Designing a minibinder for a hookworm spermine/spermidine synthase

The binder covers a largely hydrophobic surface of spermine/spermidine synthase from Ancylostoma, made of two strands with neighboring helices and loops. The starting minibinder has 64 residues. Its single strand pairs with both target strands, and its two helices rest alongside. All structures and binding outcomes here are computational predictions, not measurements.

Target sequence: MDYARMMIAGLFFSTALDIRSTRKQRTLIIGMGAGVMNSYLTTIPDLPLDVTAVDNDPIMETIGKKWFHLRETPLHHVIIQDGVQFVRTAARRGQRYDGIIIDVSHNRLGPLICPTVEFLENEVIRNLAKILTERGVLIVNVATLRQFFHEANTVKSLFERYFKTCLLLPYASQNRVSSLFESTTKYSSKCA

Starting binder: MKLSLEEFIELLASAFRKIRDGDPSEEAKEEAKELFQLFFERFFDDDDDDGDGYFLIGLKKKKK

The predicted pose of the binder on its target:
């Protein structure tokens, strides 16, 4: 099970989306990749979610359409655009979403792998809050290098300015350091 | 043997309703985190995970 399935679950267990509702429920995904997450959301039986997926890399749209069954429909929109600009424009236009997923990563080494640092800017976080409905949920994938795990709390602090309630929910092993030391009795099998 | 996935999701949803519908105490937030940790341990906890990953969950202010 990967983190993508858990973010999808978060849309529902946060009560932002209702699996049984017949009303239009809008989801925004920034950082689409090959489109697996947004494509899954559009295939839930009897639940016509309105899904907008944004990625700045046109190669990802090509790969998604060619190899991963990515298809646009009246309820599934794929947009190649810078995510910060998309959020700014959506805020200016008064667009609202019930769920917002931010899953954008650097391709460089650094303490913070996800999200990219432009999504930590004050203006961007404020615009994310503005385009979220009152009952909506923001879900941000936060990934760090092992020795910089405290950076997740720094990210949380930046979002707390605009979101009254923020939680960090660990989805990767919290005892990865312990697992590394415990697997040293099995050194040649895992970490060598 | 109980069906745990749907039951855990409903327990999490119940915890999040407390966070949304009232003035969220630190106790209510910790309950949600603890339930998520049990959910993770039940379905995703293995020793082969290599990264530090978190979901930052942001909820807006209660409106009036």
């Amino acid at each position: 099970m990967d983190y993508a399935r858990m973010m999808i679950a978060g849309l529902f267990f946060s009560t932002a989306l209702d699996i049984r509702s017949t009303r239009k429920q809008r989801t925004l995904i920034i950082g689409m990749g090959a489109g697996v997450m947004n494509s899954y959301l559009t295939t839930i039986p009897d639940l016509p979610l309105d899904v907008t997926a944004v990625d700045n890399d046109p190669i990802m749209e090509t790969i998604g359409k060619k190899w991963f069954h990515l298809r646009e429909t009246p309820l599934h929109h794929v947009i190649i655009q810078d995510g910060v600009q998309f959020v700014r424009t959506a805020a200016r236009r008064g667009q609202r979403y019930d769920g917002i997923i931010i899953d954008v990563s650097h391709n460089r080494l650094g303490p913070l792998i996800c999200p990219t640092v432009e999504f930590l800017e004050n203006e961007v976080i404020r615009n994310l809050a503005k385009i979220l409905t009152e009952r909506g949920v923001l879900i941000v994938n936060v990934a760090t290098l092992r020795q910089f795990f405290h950076e997740a709390n720094t990210v949380k602090s930046l979002f707390e300015r605009y979101f009254k309630t923020c939680l960090l929910l660990p989805y990767a092993s919290q005892n990865r350091v312990s697992s590394l030391f415990e697997s040293t009795t099995k050194y040649s099998s895992k970490c060598a | 043997m109980k069906l745990s996935l749907e039951e855990f999701i409903e327990l999490l949803a119940s915890a999040f309703r407390k966070i949304r519908d009232g003035d969220p105490s630190e106790e209510a937030k910790e309950e949600a985190k603890e339930l998520f940790q049990l959910f993770f341990e039940r379905f995703f906890d293995d020793d082969d995970d290599d990264g530090d990953g978190y979901f930052l969950i942001g909820l807006k202010k209660k409106k009036k």

Variant F16T + K60R, scored against the target, shows a predicted loss in affinity. In the binder's first helix, Phe16 lies against target Phe13, Ser14 and Leu167. Threonine hydrogen-bonds to the Phe13 backbone but packs only on Ser14. Just past the binder's strand, Arg60 gives up the lysine's salt bridge to target Glu134 and sits near the like-charged Lys164. Either change could be costly, and neither is kept.

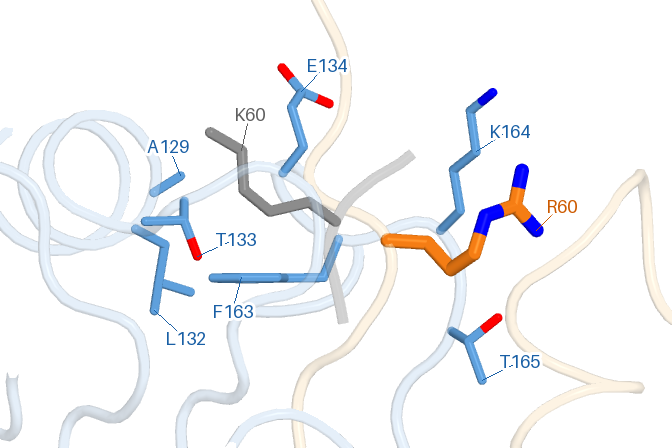
K60R near target Glu134, Phe163 and Lys164, with the old side chain gray, the new one orange and target residues blue. These views use one predicted model apiece and draw its polar contacts as dashes; only those that persist from model to model count as bonds in the text.

Against the target, the F55L + K60P variant is predicted to perform better than the starting design. On the binder's strand, Leu55 loses the phenylalanine's contact with target Tyr3 but still fits among Met6, Met7, Ile139 and Tyr171. Pro60 packs on target Leu132 and Gly136, giving up the salt bridge but also removing a positive charge near target Arg96. Proline may stiffen the end of the strand as well. The two contributions cannot be separated, and both changes carry forward.

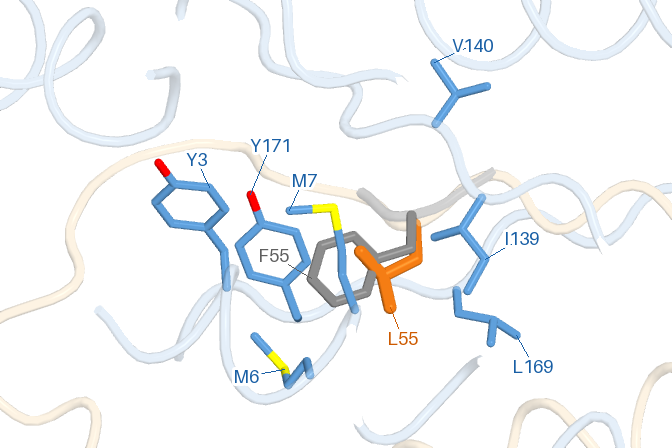
F55L among target Tyr3, Met6, Met7, Ile139 and Tyr171.

D46N + K63R in the binder, compared with the best design so far, produces equivalent predicted binding. In the loop before the strand, Asn46 loses the aspartate's hydrogen bond to the backbone of target Ser173. In the tail, Arg63 trades backbone hydrogen bonds with target Ala129 and Leu132 for packing on Glu134 and the like-charged Arg96. These peripheral contacts seem to matter little, and the pair is dropped.

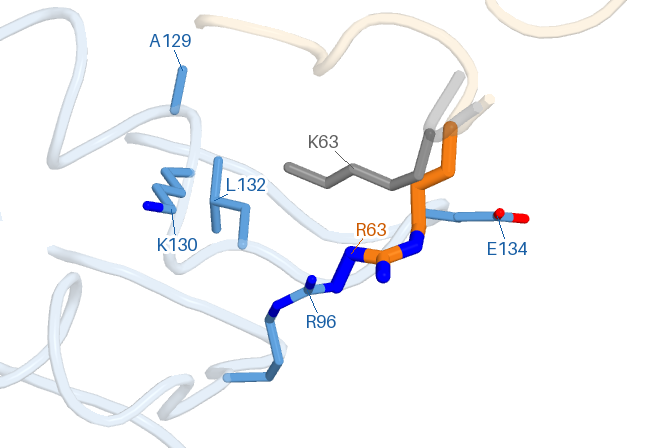
K63R near target Arg96, Ala129, Leu132 and Glu134.

Variant F40T gives a predicted gain in affinity. In the binder's second helix, Phe40 touches target Met6 and Tyr171, whereas the smaller threonine reaches only Met6 in this model. New contacts appear from binder Pro24 and Lys29 to target Thr165. The local contacts do not explain the gain, though removing the ring may let the helices settle differently. Thr40 is kept.

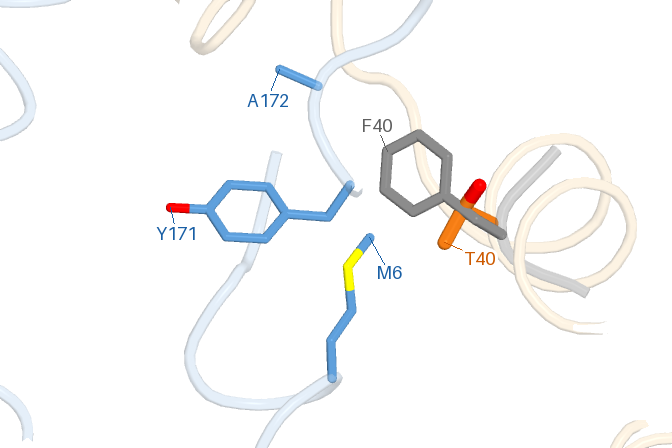
F40T beside target Met6, Tyr171 and Ala172.

The D45V + D47E + D49Y + D52E variant is predicted to perform on par with the best design so far. In the binder's acidic loop, position 45 makes no lasting contact before or after, and Glu47 approaches the like-charged target Asp2. Tyr49 exchanges a salt bridge with target Lys190 for packing on Tyr171 and Ala172. At the start of the binder's strand, Glu52 adds contacts with target Phe149 and Ser173. Gains and losses may cancel, and none of the changes is retained.

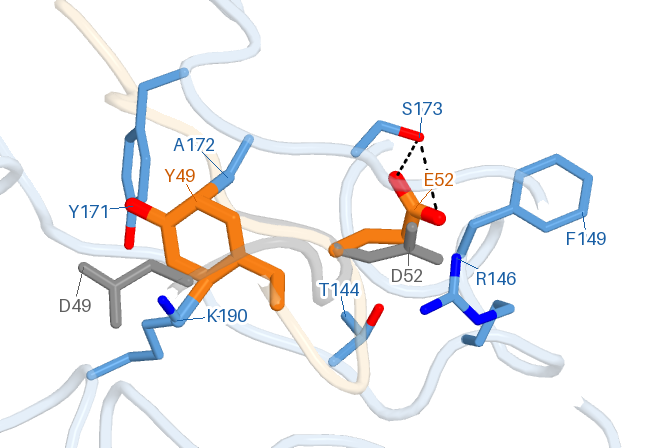
D52E and D49Y near target Phe149, Tyr171, Ser173 and Lys190.

D52N + G53A + I57V + L59I, all on the binder's strand, produces tighter predicted binding. The backbone pairing survives. Asn52 adds a hydrogen bond to the backbone of target Arg146, and Ala53 sets a methyl group against Tyr171. Val57 and Ile59 lose contact with target Ile139 and Val137, respectively, though their beta-branched side chains suit a strand. No single change can be credited, and all four carry forward.

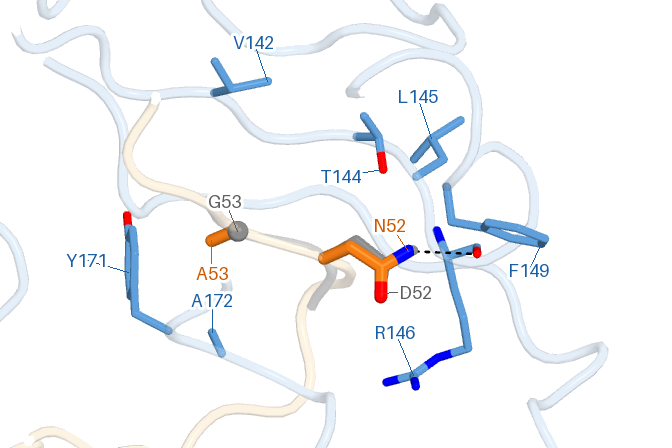
D52N and G53A near target Thr144, Arg146 and Tyr171.

Variant D46F + L56M shows essentially no change in predicted affinity. Binder Asp46 touches target Ala172, while Phe46 reaches Asp2, Tyr3, Met6 and Tyr171. In mid-strand, Met56 keeps the leucine's contacts with target Val140, Lys156, Phe159 and Leu168 and adds Val155 and Cys166. The extra hydrophobic contact brings no evident benefit, and the pair is set aside.

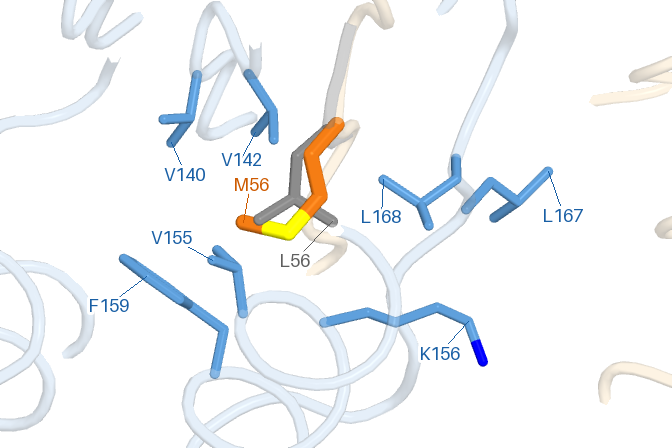
L56M among target Val140, Val155, Lys156, Phe159 and Leu168.

The D46F + K61Y variant is expected to perform about as well as the best design so far. Binder Phe46 makes the same contacts as before. In the tail, Tyr61 packs on target Tyr162, Phe163 and Lys164 as the lysine does, but loses a hydrogen bond to the Arg161 backbone. Aromatic rings appear tolerated at these loop positions without helping, and neither is kept.

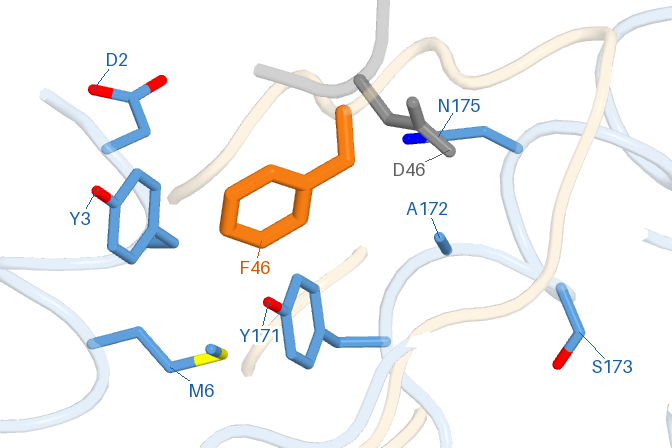
D46F near target Asp2, Tyr3, Met6 and Tyr171.

D45G + N52D + A53G + I59L produces looser predicted binding. Binder Gly45 loses the aspartate's hydrogen bonds to target Met1. The other three changes restore starting residues, removing the bond to target Arg146 and the methyl contact with Tyr171, while Leu59 contacts the same residues as isoleucine. The result fits a useful role for Asn52 or Ala53, although two added glycines could also make the chain too flexible. The variant is discarded.

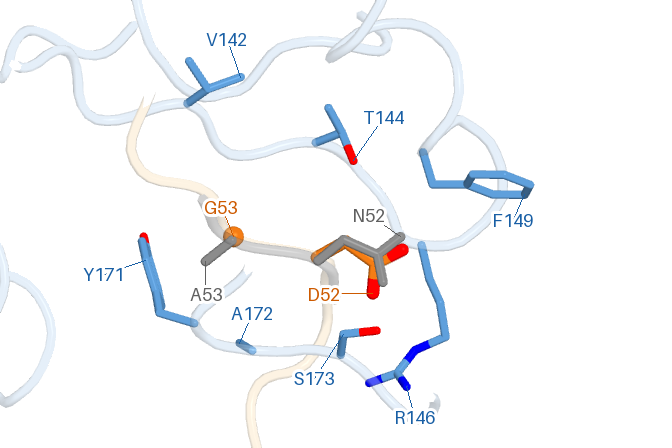
N52D and A53G near target Thr144, Arg146, Phe149 and Tyr171.

Variant R20F shows a large predicted loss in affinity. Near the end of the binder's first helix, Arg20 hydrogen-bonds to target Thr15 and to the backbones of Ser14, Arg135 and Gly136. Phenylalanine packs on Arg135 and Val137 but has no side-chain donor to offer. It probably leaves these polar groups covered and without partners, and Arg20 stays.

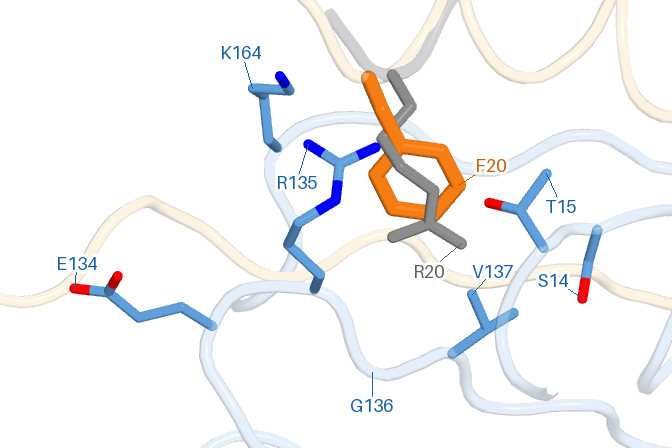
R20F near target Ser14, Thr15, Arg135, Gly136 and Val137.

The F39D variant is predicted to perform worse than the best design so far. From the binder's second helix, Phe39 packs on target Met1, Met6 and Ala9. Aspartate makes no lasting contact, and binder residues 43 to 45 also lose their hold on Met1. A short, charged side chain seems a poor match for this nonpolar patch, so Phe39 remains.

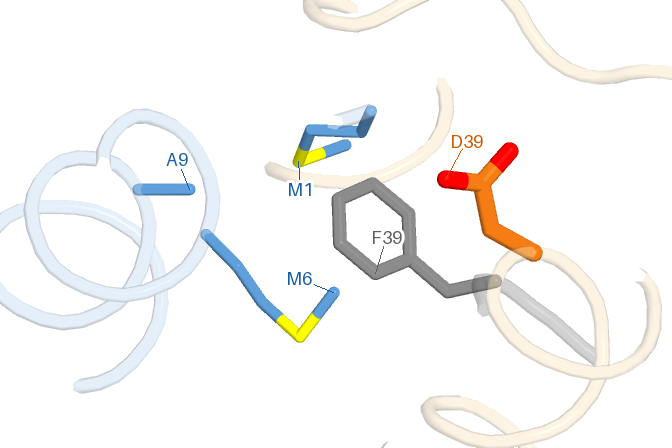
F39D beside target Met1, Met6 and Ala9.

I19V + D45Y + A53P + Y54T produces much looser predicted binding. Binder Val19 still touches target Leu167, while Tyr45 leaves Met1 for Arg176. On the binder's strand, Pro53 has no amide hydrogen and loses the backbone bond to target Ala172. Thr54 gives up the tyrosine's packing on target Val142 and Ala152. The strand changes are plausible causes, though neither is isolated, and all four are dropped.

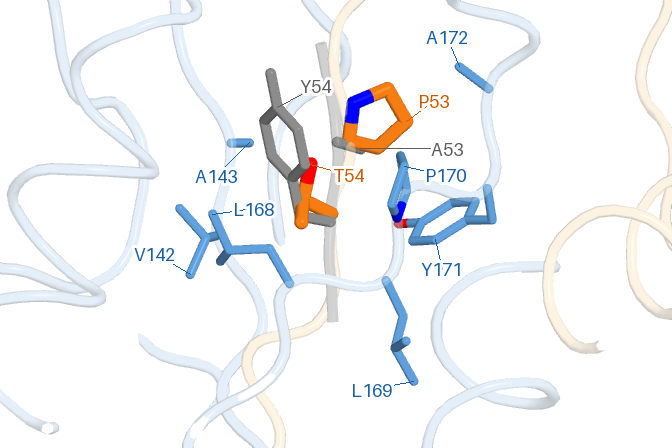
Y54T and A53P near target Val142, Leu168, Pro170, Tyr171 and Ala172.

Variant F44L + L56W + G58N + K61F shows a predicted loss in affinity. Binder Leu44 keeps target Met6 and Tyr171 but loses Met1, Asp2 and Tyr3, and Phe61 leaves the lysine's site, only grazing Thr165. On the strand, Trp56 and Asn58 add contacts, both reaching target Phe163. Crowding there or the lost loop contacts could be responsible, and the set is not kept.

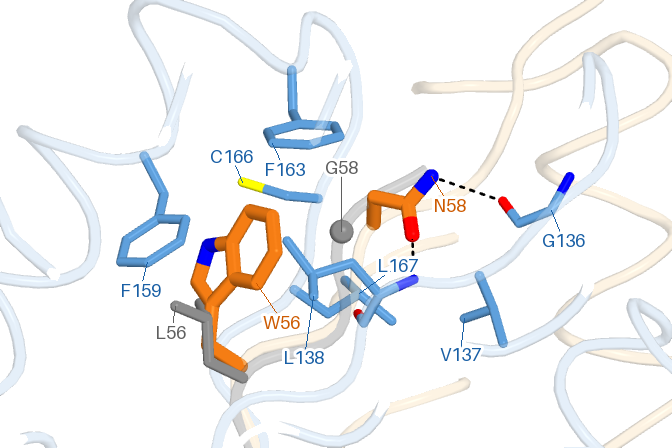
L56W and G58N near target Leu138, Phe159, Phe163 and Cys166.

The F16Y + I59L variant is predicted to perform far worse than the best design so far. Both binder residues keep their partners, target Phe13, Ser14 and Leu167 for position 16 and Lys164 and Thr165 for position 59, so the contacts do not explain the drop. Since earlier designs accommodate Leu59, suspicion falls on burying the hydroxyl of Tyr16, but this is not tested alone. Both changes are discarded.

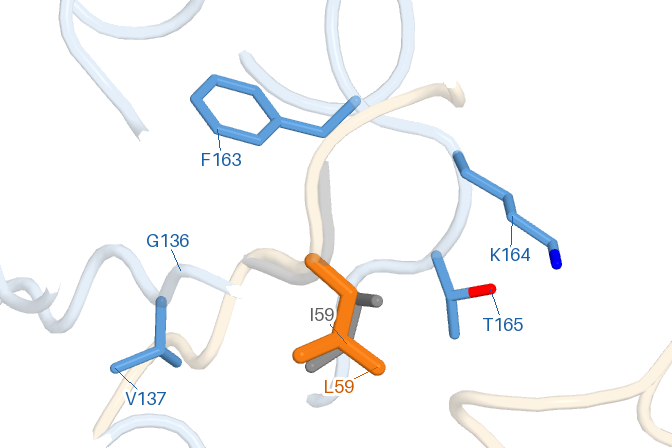
I59L beside target Val137, Lys164 and Thr165.

G58L produces equivalent predicted binding. The binder's strand keeps its backbone bond to target Leu138, and the new side chain packs on Leu138, Phe159, Phe163 and Cys166. There appears to be room for a leucine, but filling it brings no clear advantage, and Gly58 stays.

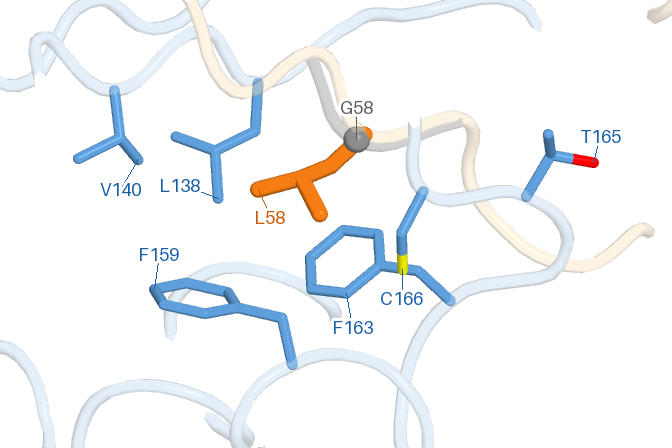
G58L among target Leu138, Phe159, Phe163 and Cys166.

Variant A13G + P60I gives a predicted loss in affinity. Binder position 13 has little target contact either way, but glycine tends to destabilize a helix. Ile60 keeps target Leu132 and exchanges Gly136 for Glu134 and Phe163. Binder Arg20 also loses its bonds to the backbones of target Ser14 and Gly136. Either change might disturb that network, and neither is kept.

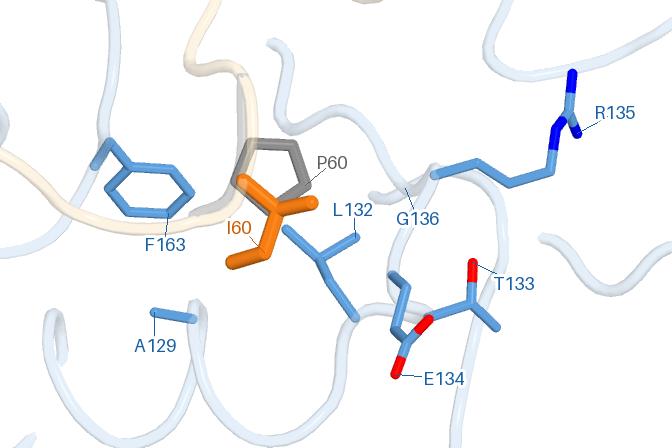
P60I near target Leu132, Glu134, Gly136 and Phe163.

The L56M variant is predicted to perform on par with the best design so far. Binder Met56 preserves the leucine's contacts and adds target Val155. This largely hydrophobic pocket seems to accept either side chain, and Leu56 is retained.

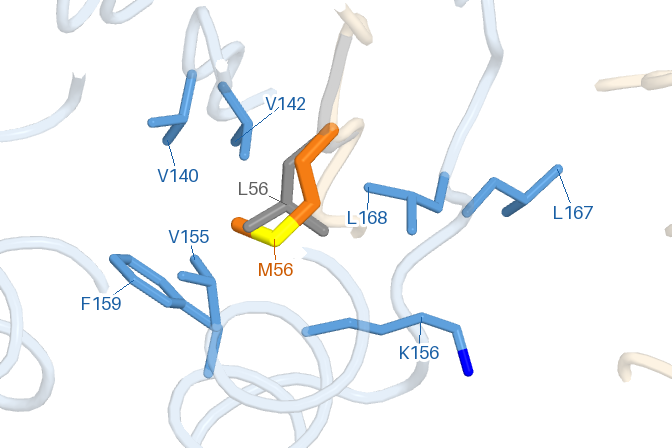
L56M among target Val140, Val155, Phe159 and Leu168.

R20K produces equivalent predicted binding. Binder Lys20 loses the bond to target Gly136 but still hydrogen-bonds to Ser14, Thr15 and Arg135. Together with R20F, this suggests that the site needs a long, positively charged hydrogen-bond donor, which either lysine or arginine supplies. Arg20 is left in place.

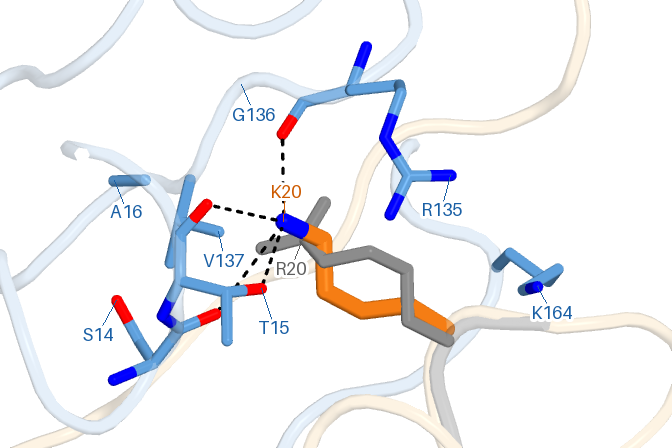
R20K near target Ser14, Thr15, Arg135 and Gly136.

The best design overall combines F40T + D52N + G53A + F55L + I57V + L59I + K60P. It is predicted to bind far better than the starting design, and its interface is modelled with confidence.

Final binder: MKLSLEEFIELLASAFRKIRDGDPSEEAKEEAKELFQLFTERFFDDDDDDGNAYLLVGIPKKKK

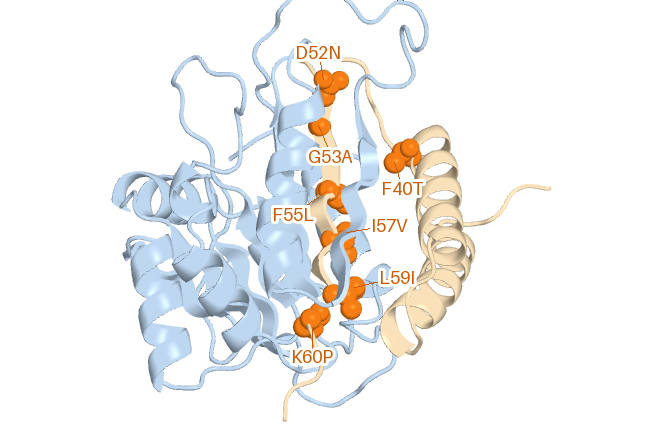
The whole final complex, with the target pale blue, the binder pale orange and side chains that differ from the start as orange spheres.

The predictions favor a binder whose residues 52 to 59 pair through their backbone with both target strands. The best version has Asn52 and Ala53, a tyrosine at 54 reaching target Val142 and Ala152, leucine at 55, leucine or methionine at 56, and beta-branched residues at 57 and 59, followed by Pro60. Several of these are supported only in combination. On the helices, the predictions favor arginine or lysine at binder position 20, phenylalanine at 16 against target Phe13 and at 39 against Met6, and threonine over phenylalanine at 40.

They argue against a nonpolar ring at binder position 20 and an acid at 39 and, less directly, against hydroxyl-bearing residues at 16, proline within the strand and glycine in the first helix. Added hydrophobic bulk at 46, 58 or 61 brings no predicted gain, even where it makes more contacts.